Substitutions in a minibinder against a DjlA domain protein

The starting design is a 71-residue minibinder that lays two helices across a largely helical target, the co-chaperone DjlA N-terminal domain-containing protein from Reichenbachiella. All structures and binding outcomes here come from computation, not experiment.

Target: MDFRAQMSVLVQLALIDNQLSSLEKRYVYALGKANSIPERELDELFEGHLGSKKVSLPEIGTLSEDDKFEYLYNIVQLMKVDKKVYLSEIRFCQKLAAKLGYKSSVVSELSSGIFSDPDVTGDRDHLKSLIQKHKVS

Starting design: QEEKKELKELKKLLRILFRKLFKKFDEVESSDDDDDDDEEEIERFIDMFIRMMQFFRQYRRALEREREREQ

Computed backbone of the complex, before any changes:
Amino acid sequence: MDFRAQMSVLVQLALIDNQLSSLEKRYVYALGKANSIPERELDELFEGHLGSKKVSLPEIGTLSEDDKFEYLYNIVQLMKVDKKVYLSEIRFCQKLAAKLGYKSSVVSELSSGIFSDPDVTGDRDHLKSLIQKHKVS
Amino acid sequence: QEEKKELKELKKLLRILFRKLFKKFDEVESSDDDDDDDEEEIERFIDMFIRMMQFFRQYRRALEREREREQ
């Protein structure tokens, strides 16, 4: 498991706006510690990204259909947590859907079946079948 | 017990990181400056989200495997 490469992505996300709150730092270090990454290595990751905005990403690998569904489900749910849904949030979800091989219409279909409360899962089997109708290929 | 605490903290971090990513995406989308670097940066934002989600799923799978070995 190449967890160190994934931590680099999380560090880059934490620094994407050139701000690092104490809460964000605490969470990232807790995850690193839980996965046996020395604090010194985490320090080096943060220091290495302070002067650079360029992202060096490891290879993603092949995504399963279950992975694609979970990513779409989670991003739509995150969008609905906000009291106001902005057009740019919808656009972000649509770009993700396209990257995963789905038509942009899948976002509105999922949005009707997904609840903002993470303890309410909805009918996942139905939603999985539904998104297959919206595949590009 | 510890697994549930770690999972709750991971979910909080994911929400924080998503909001930061979205805010940056919104700034790029709202810019009057339309150049090729903006499109490349948007694609990187999408890739970063996918990798964040891959981490979340890998972490949950690792916790499940550890639990199975302890039985």

The binder's helix 1 runs from the target's Y27, past a loop bearing I16 and D17, to S88 and R91. Helix 2 covers the target's L96, Y71, V9 and F3. The starting design is the first lead, and each candidate modifies the current lead. Substitutions always refer to binder residues.

1. Binder I50 packs against the target's I60, L63, Y71, L96 and K99, while R15 grazes P118 and R65 has no steady partner. Do R15->I, I50->L and R65->K together damage predicted binding? They do; it suffers. I15 gains the target's L78, but L50 loses I60 and L63, so isoleucine's shape may fit better, though the substitutions are untested separately.

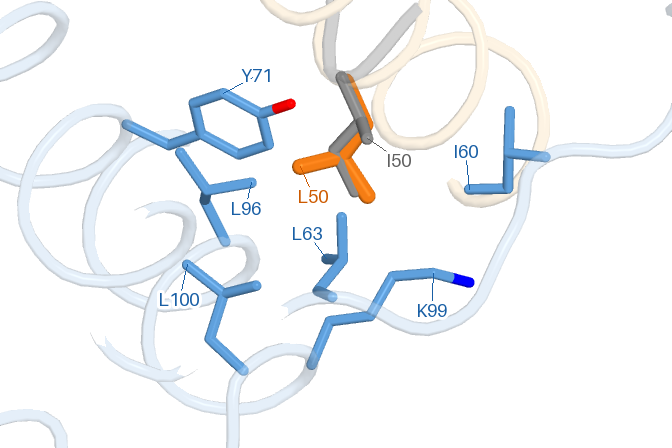
I50->L among the target's I60, L63, Y71 and L96, with the old side chain gray, the new one orange and target residues blue. The close-ups each come from a single predicted structure, whose polar contacts are dashed; some don't hold up in repeat predictions, and the text doesn't count them.

2. Binder K20 forms salt bridges with the target's D17 and E24 and hydrogen bonds to the backbone of A14 and Q19. Binder L21 touches the target's L13 and F92. Does pairing K20->R with L21->I improve predicted binding? No, it makes it worse. No reliable binding arrangement emerges, so contacts cannot show which substitution is responsible.

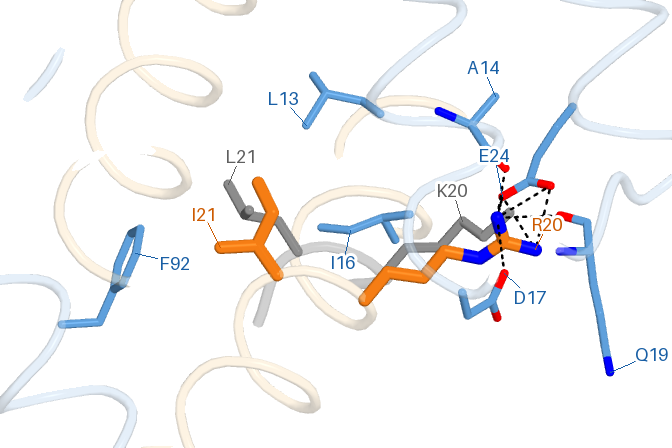
K20->R and L21->I near the target's L13, D17, E24 and F92.

3. Binder E6 brushes the target's A34, K20 bridges D17 and E24, and R51 lies along V9 and L57 to I60. Is predicted binding preserved with E6->K, K20->R and R51->G? No, it's reduced. R20 keeps the target's E24 but loses D17 and Q19, G51 only skims V9, and K6 finds no lasting partner. Both a poorer fit at 20 and a gap at 51 could contribute.

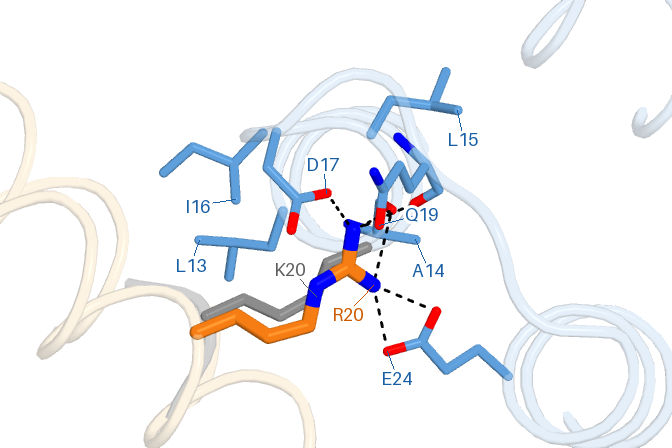
K20->R beside the target's A14, D17, Q19 and E24.

4. Binder K12 rests on the target's Y27, F49 on I75, F92 and L96, and R57 forms a salt bridge with D67. Say we engineer in K12->E, F49->Y and R57->T: gain, loss or no real change in predicted binding? Gain, and this becomes the current lead. Y49 keeps the ring's packing and adds hydrogen bonds to the target's N74 and the backbone of Y71 and I75. E12 still touches Y27, while T57 gives up the salt bridge. The hydroxyl is a plausible contributor, but no candidate isolates it.

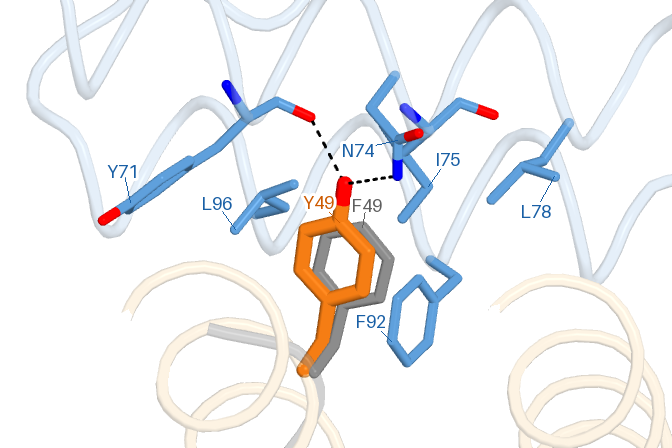
F49->Y among the target's Y71, N74, I75, F92 and L96.

5. Binder E29 forms a salt bridge with the target's R91. Does E29->R weaken or strengthen the predicted grip? It weakens it. R29 touches the target's S88 but puts a positive charge near R91, probably turning attraction into repulsion.

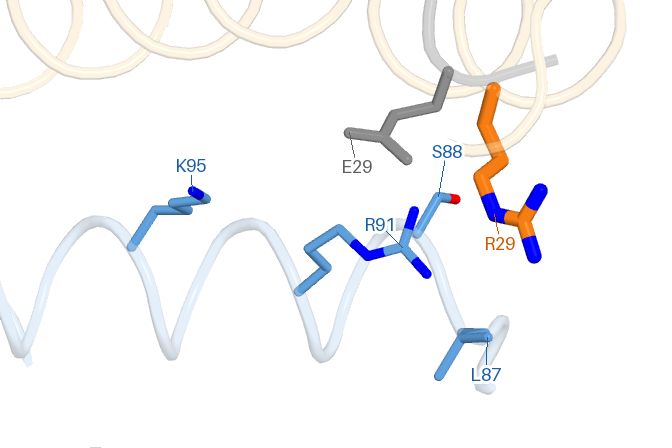
E29->R near the target's S88 and R91.

6. Binder L13 packs against the target's Y27 and V28, F18 against L78, and Y49 hydrogen bonds around N74. Do L13->I, F18->I and Y49->P damage predicted binding? They do, severely, and the binder's placement becomes uncertain. Proline removes the ring and tends to break helices, making it the likeliest of the three suspects.

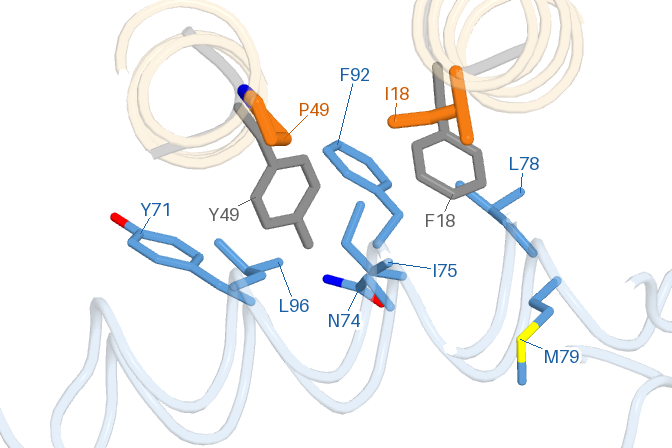
Y49->P and F18->I near the target's Y71, N74, I75 and L78.

7. Binder R19 pairs with the target's D82, and M53 touches Y71 and N74. Does combining R19->Q and M53->V improve predicted binding? No, it worsens it. Q19 loses the salt bridge, the shorter V53 reaches only Y71, and binder Y49 loses its hydrogen bond to N74. Any of these losses could matter.

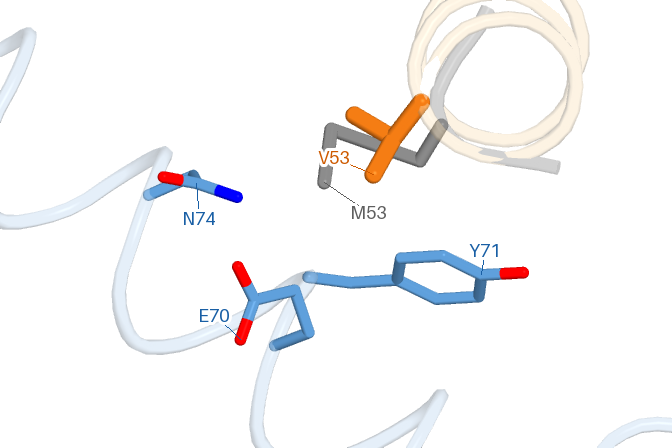
M53->V beside the target's Y71 and N74.

8. Binder L10 grazes the target's L31, K20 holds D17 and E24, and Q54 touches L63 and Y71. Is predicted binding preserved with L10->F, K20->F and Q54->L? No, it's reduced. The binder shifts, placing F20 against the target's A30, L31 and A34 and L54 against P58, with F10 left unpartnered. Losing the lysine's polar anchor may explain the movement.

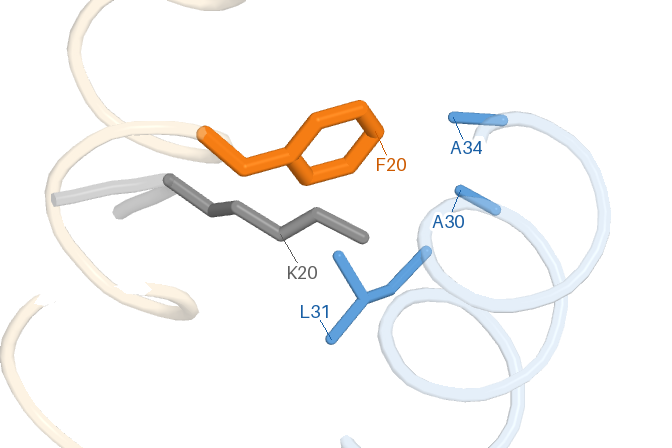
K20->F with the target's A30, L31 and A34, the old binder superimposed on the new pose.

9. Binder F18 touches the target's L78, and Y59 touches L31 and N35. Say we introduce F18->E and Y59->F: gain, loss or no real change in predicted binding? No real change, so the current lead stays. E18 retains L78 and hydrogen bonds to the target's N74, while F59 keeps the tyrosine's partners, suggesting that this hydroxyl is dispensable.

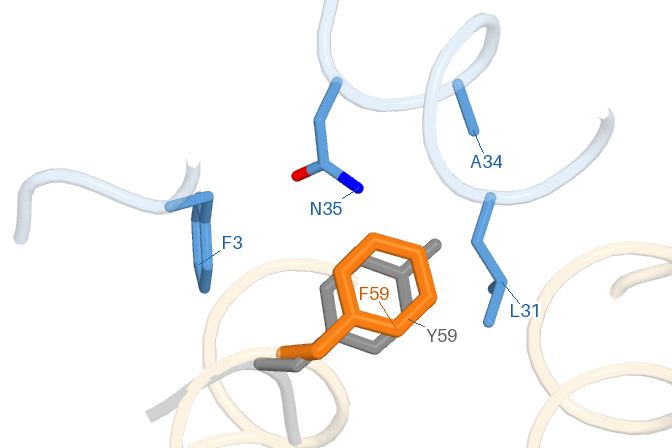
Y59->F beside the target's L31 and N35.

10. Binder M52 meets the target's L13, F55 covers F3, Q6, L10 and L31, and R61 pairs with D67. Do M52->H, F55->Q and R61->L weaken or strengthen the predicted grip? They weaken it. H52 keeps its partner, but Q55 retains only Q6 and L61 loses the salt bridge. Glutamine probably covers this mostly hydrophobic patch poorly, though the blame may be shared.

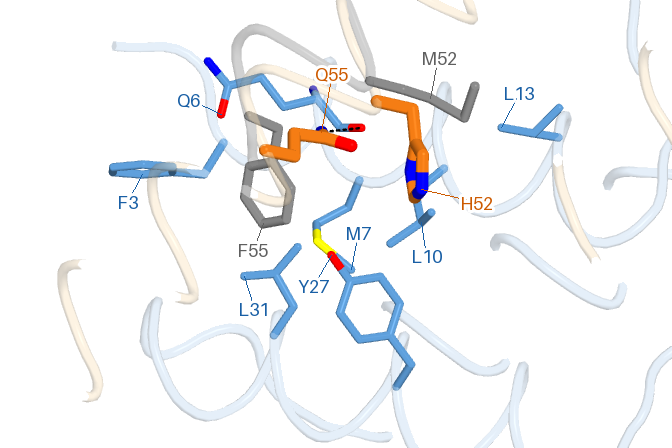
F55->Q and M52->H near the target's F3, Q6, L10, L13 and L31.

11. Binder E29 pairs with the target's R91, I46 packs against F92, K95, L96 and K99, and M53 touches Y71 and N74. Do E29->F, I46->V and M53->V damage predicted binding? They do. F29 cannot form the salt bridge, V46 falls short of K99, and V53 again loses N74, as does binder Y49. Lost charge pairing and thinner packing may add up.

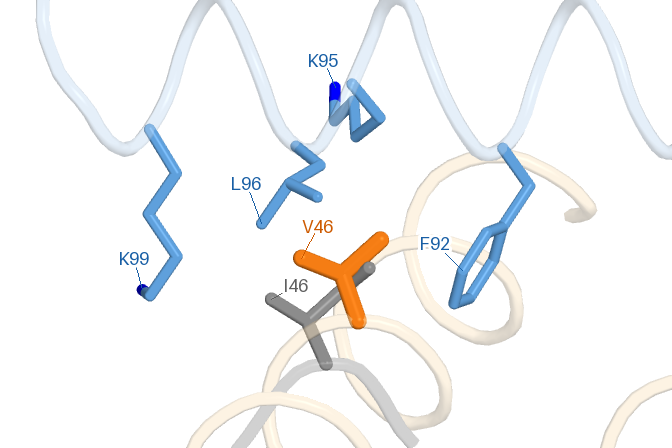
I46->V among the target's F92, K95, L96 and K99.

12. Binder F55 sits against the target's F3, Q6, L10 and L31. Does F55->Y improve predicted binding? Yes, and this becomes the current lead. Y55 keeps F3 and Q6 but trades L10 and L31 for M1, while binder helix 1 gains contacts with the target's L10, L13 and E24. No hydrogen bond appears for the hydroxyl, so the benefit may come from repacking.

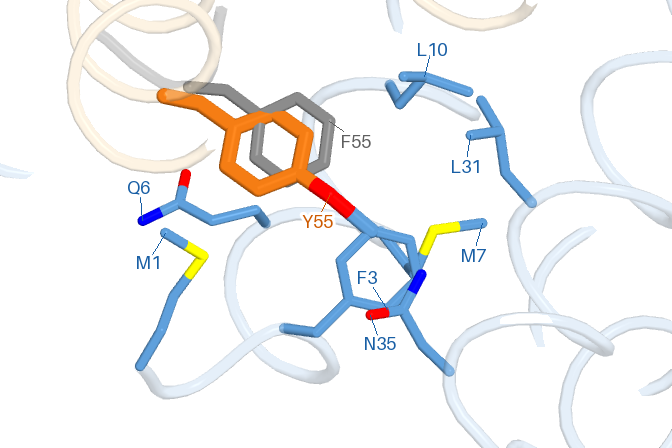
F55->Y among the target's M1, F3, Q6, L10 and L31.

13. Binder Y55 now touches the target's M1, F3 and Q6. Is predicted binding preserved with Y55->L? No, it's reduced. L55 leaves M1 for L10 and L31, and the recent helix 1 gains disappear. Hydrophobic character alone seems insufficient here.

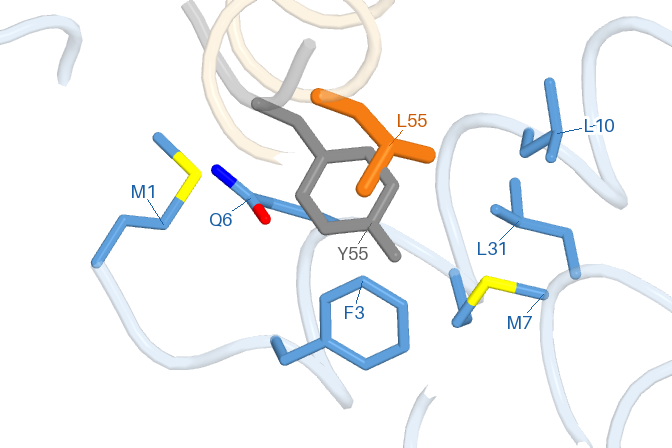
Y55->L near the target's M1, F3, Q6, L10 and L31.

14. Binder L14 brushes the target's L10, I46 spans F92 to K99, and Y55 reaches M1. Say we make L14->E, I46->V and Y55->F: gain, loss or no real change in predicted binding? Loss. E14 merely grazes the target's N74, V46 loses K99, and F55 resumes its earlier contacts, undoing the helix 1 gains. This fits a preference for tyrosine, although the other substitutions may contribute.

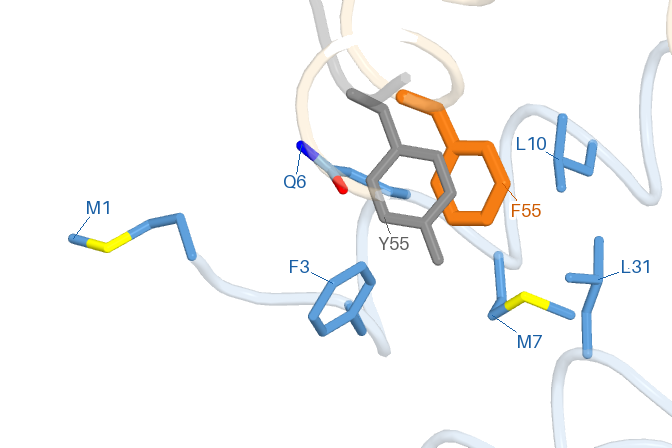
Y55->F near the target's M1, F3, Q6, L10 and L31.

15. Binder E6 only skims the target's A34. Does E6->R weaken or strengthen the predicted grip? It weakens it. R6 packs against A34, while binder L17, F18 and R19 lose contacts with the target's E24, L13 and L78, respectively. The local contact does not explain the decline.

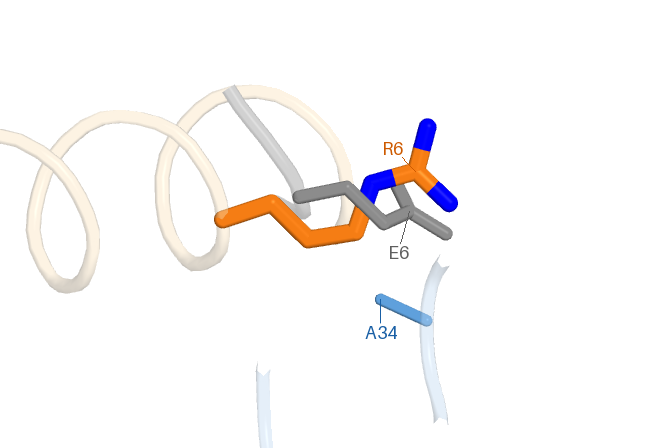
E6->R beside the target's A34.

16. Binder E12 touches the target's Y27, and F25 lies across S88, R91, F92 and K95. Do E12->D and F25->L damage predicted binding? They don't; it is stable, and the current lead stays. D12 keeps Y27, while L25 keeps F92 and makes a backbone hydrogen bond with S88, apparently enough in this combination.

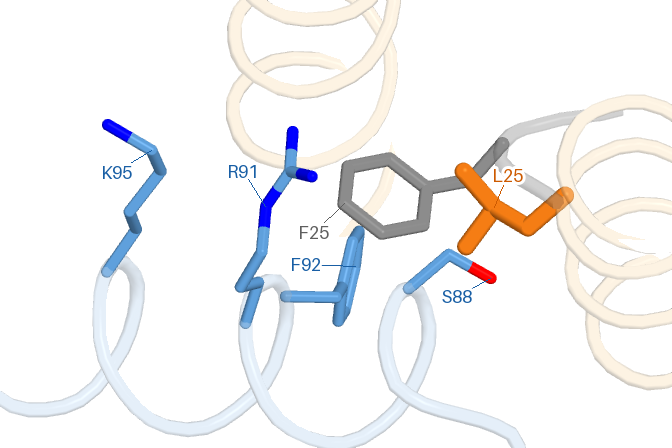
F25->L near the target's S88, R91, F92 and K95.

17. Binder D33, in the connecting loop, has no steady partner, while R51 hydrogen bonds to the target's Q6 and touches V9 and P58. Does combining D33->G and R51->I improve predicted binding? Yes, and this becomes the current lead. I51 packs against the target's V9, L57, P58 and I60, a nonpolar patch that likely suits it. G33 makes no lasting contact but could ease the turn, so credit remains uncertain.

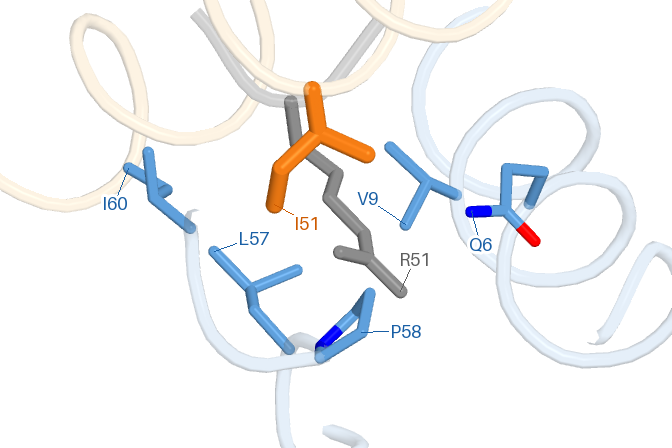
R51->I among the target's Q6, V9, L57, P58 and I60.

18. In the current lead, binder E6 has no steady partner. Is predicted binding preserved with E6->R? Yes, essentially preserved, and the substitution is not kept. R6 again packs against the target's A34. Its earlier penalty apparently depends on the surrounding design, and neither attempt brings a benefit.

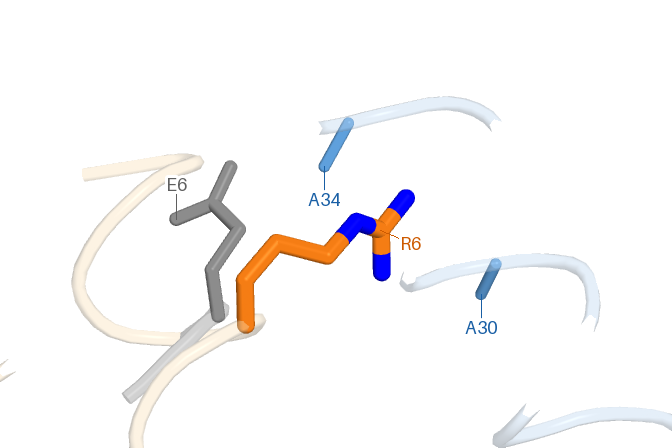
E6->R near the target's A30 and A34.

The best design is candidate 17, carrying K12->E, D33->G, F49->Y, R51->I, F55->Y and R57->T. It has a confidently modelled interface and is predicted to bind far better than the starting design.

Final design: QEEKKELKELKELLRILFRKLFKKFDEVESSDGDDDDDEEEIERFIDMYIIMMQYFTQYRRALEREREREQ

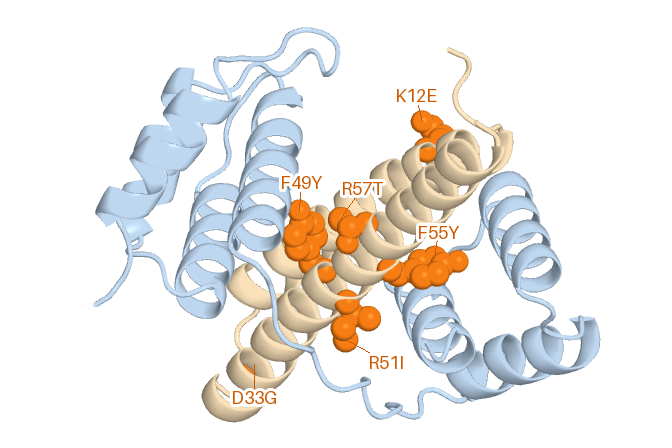
The final complex, with the target pale blue, the binder pale orange and side chains that differ from the start as orange spheres.

For this target, the predictions favor hydrophobic packing with well-placed polar groups. On binder helix 2, they favor tyrosine at 55, beside the target's F3 and Q6. Evidence from combined substitutions also supports tyrosine at 49 near the target's N74, isoleucine at 46 and 50 against L96, isoleucine at 51 against V9 and L57, and methionine at 53 beside Y71. On helix 1, they favor glutamate at 29 opposite the target's R91 and, less directly, lysine at 20 for D17 and E24 and arginine at 19 for D82.

Binder positions 12, 18, 25 and 59 appear more tolerant. The predictions argue against a positive charge at 29 and leucine at 55 and, with less certainty, against proline at 49, replacing K20, or shortening the side chains at 46, 51 and 53 to valine or glycine.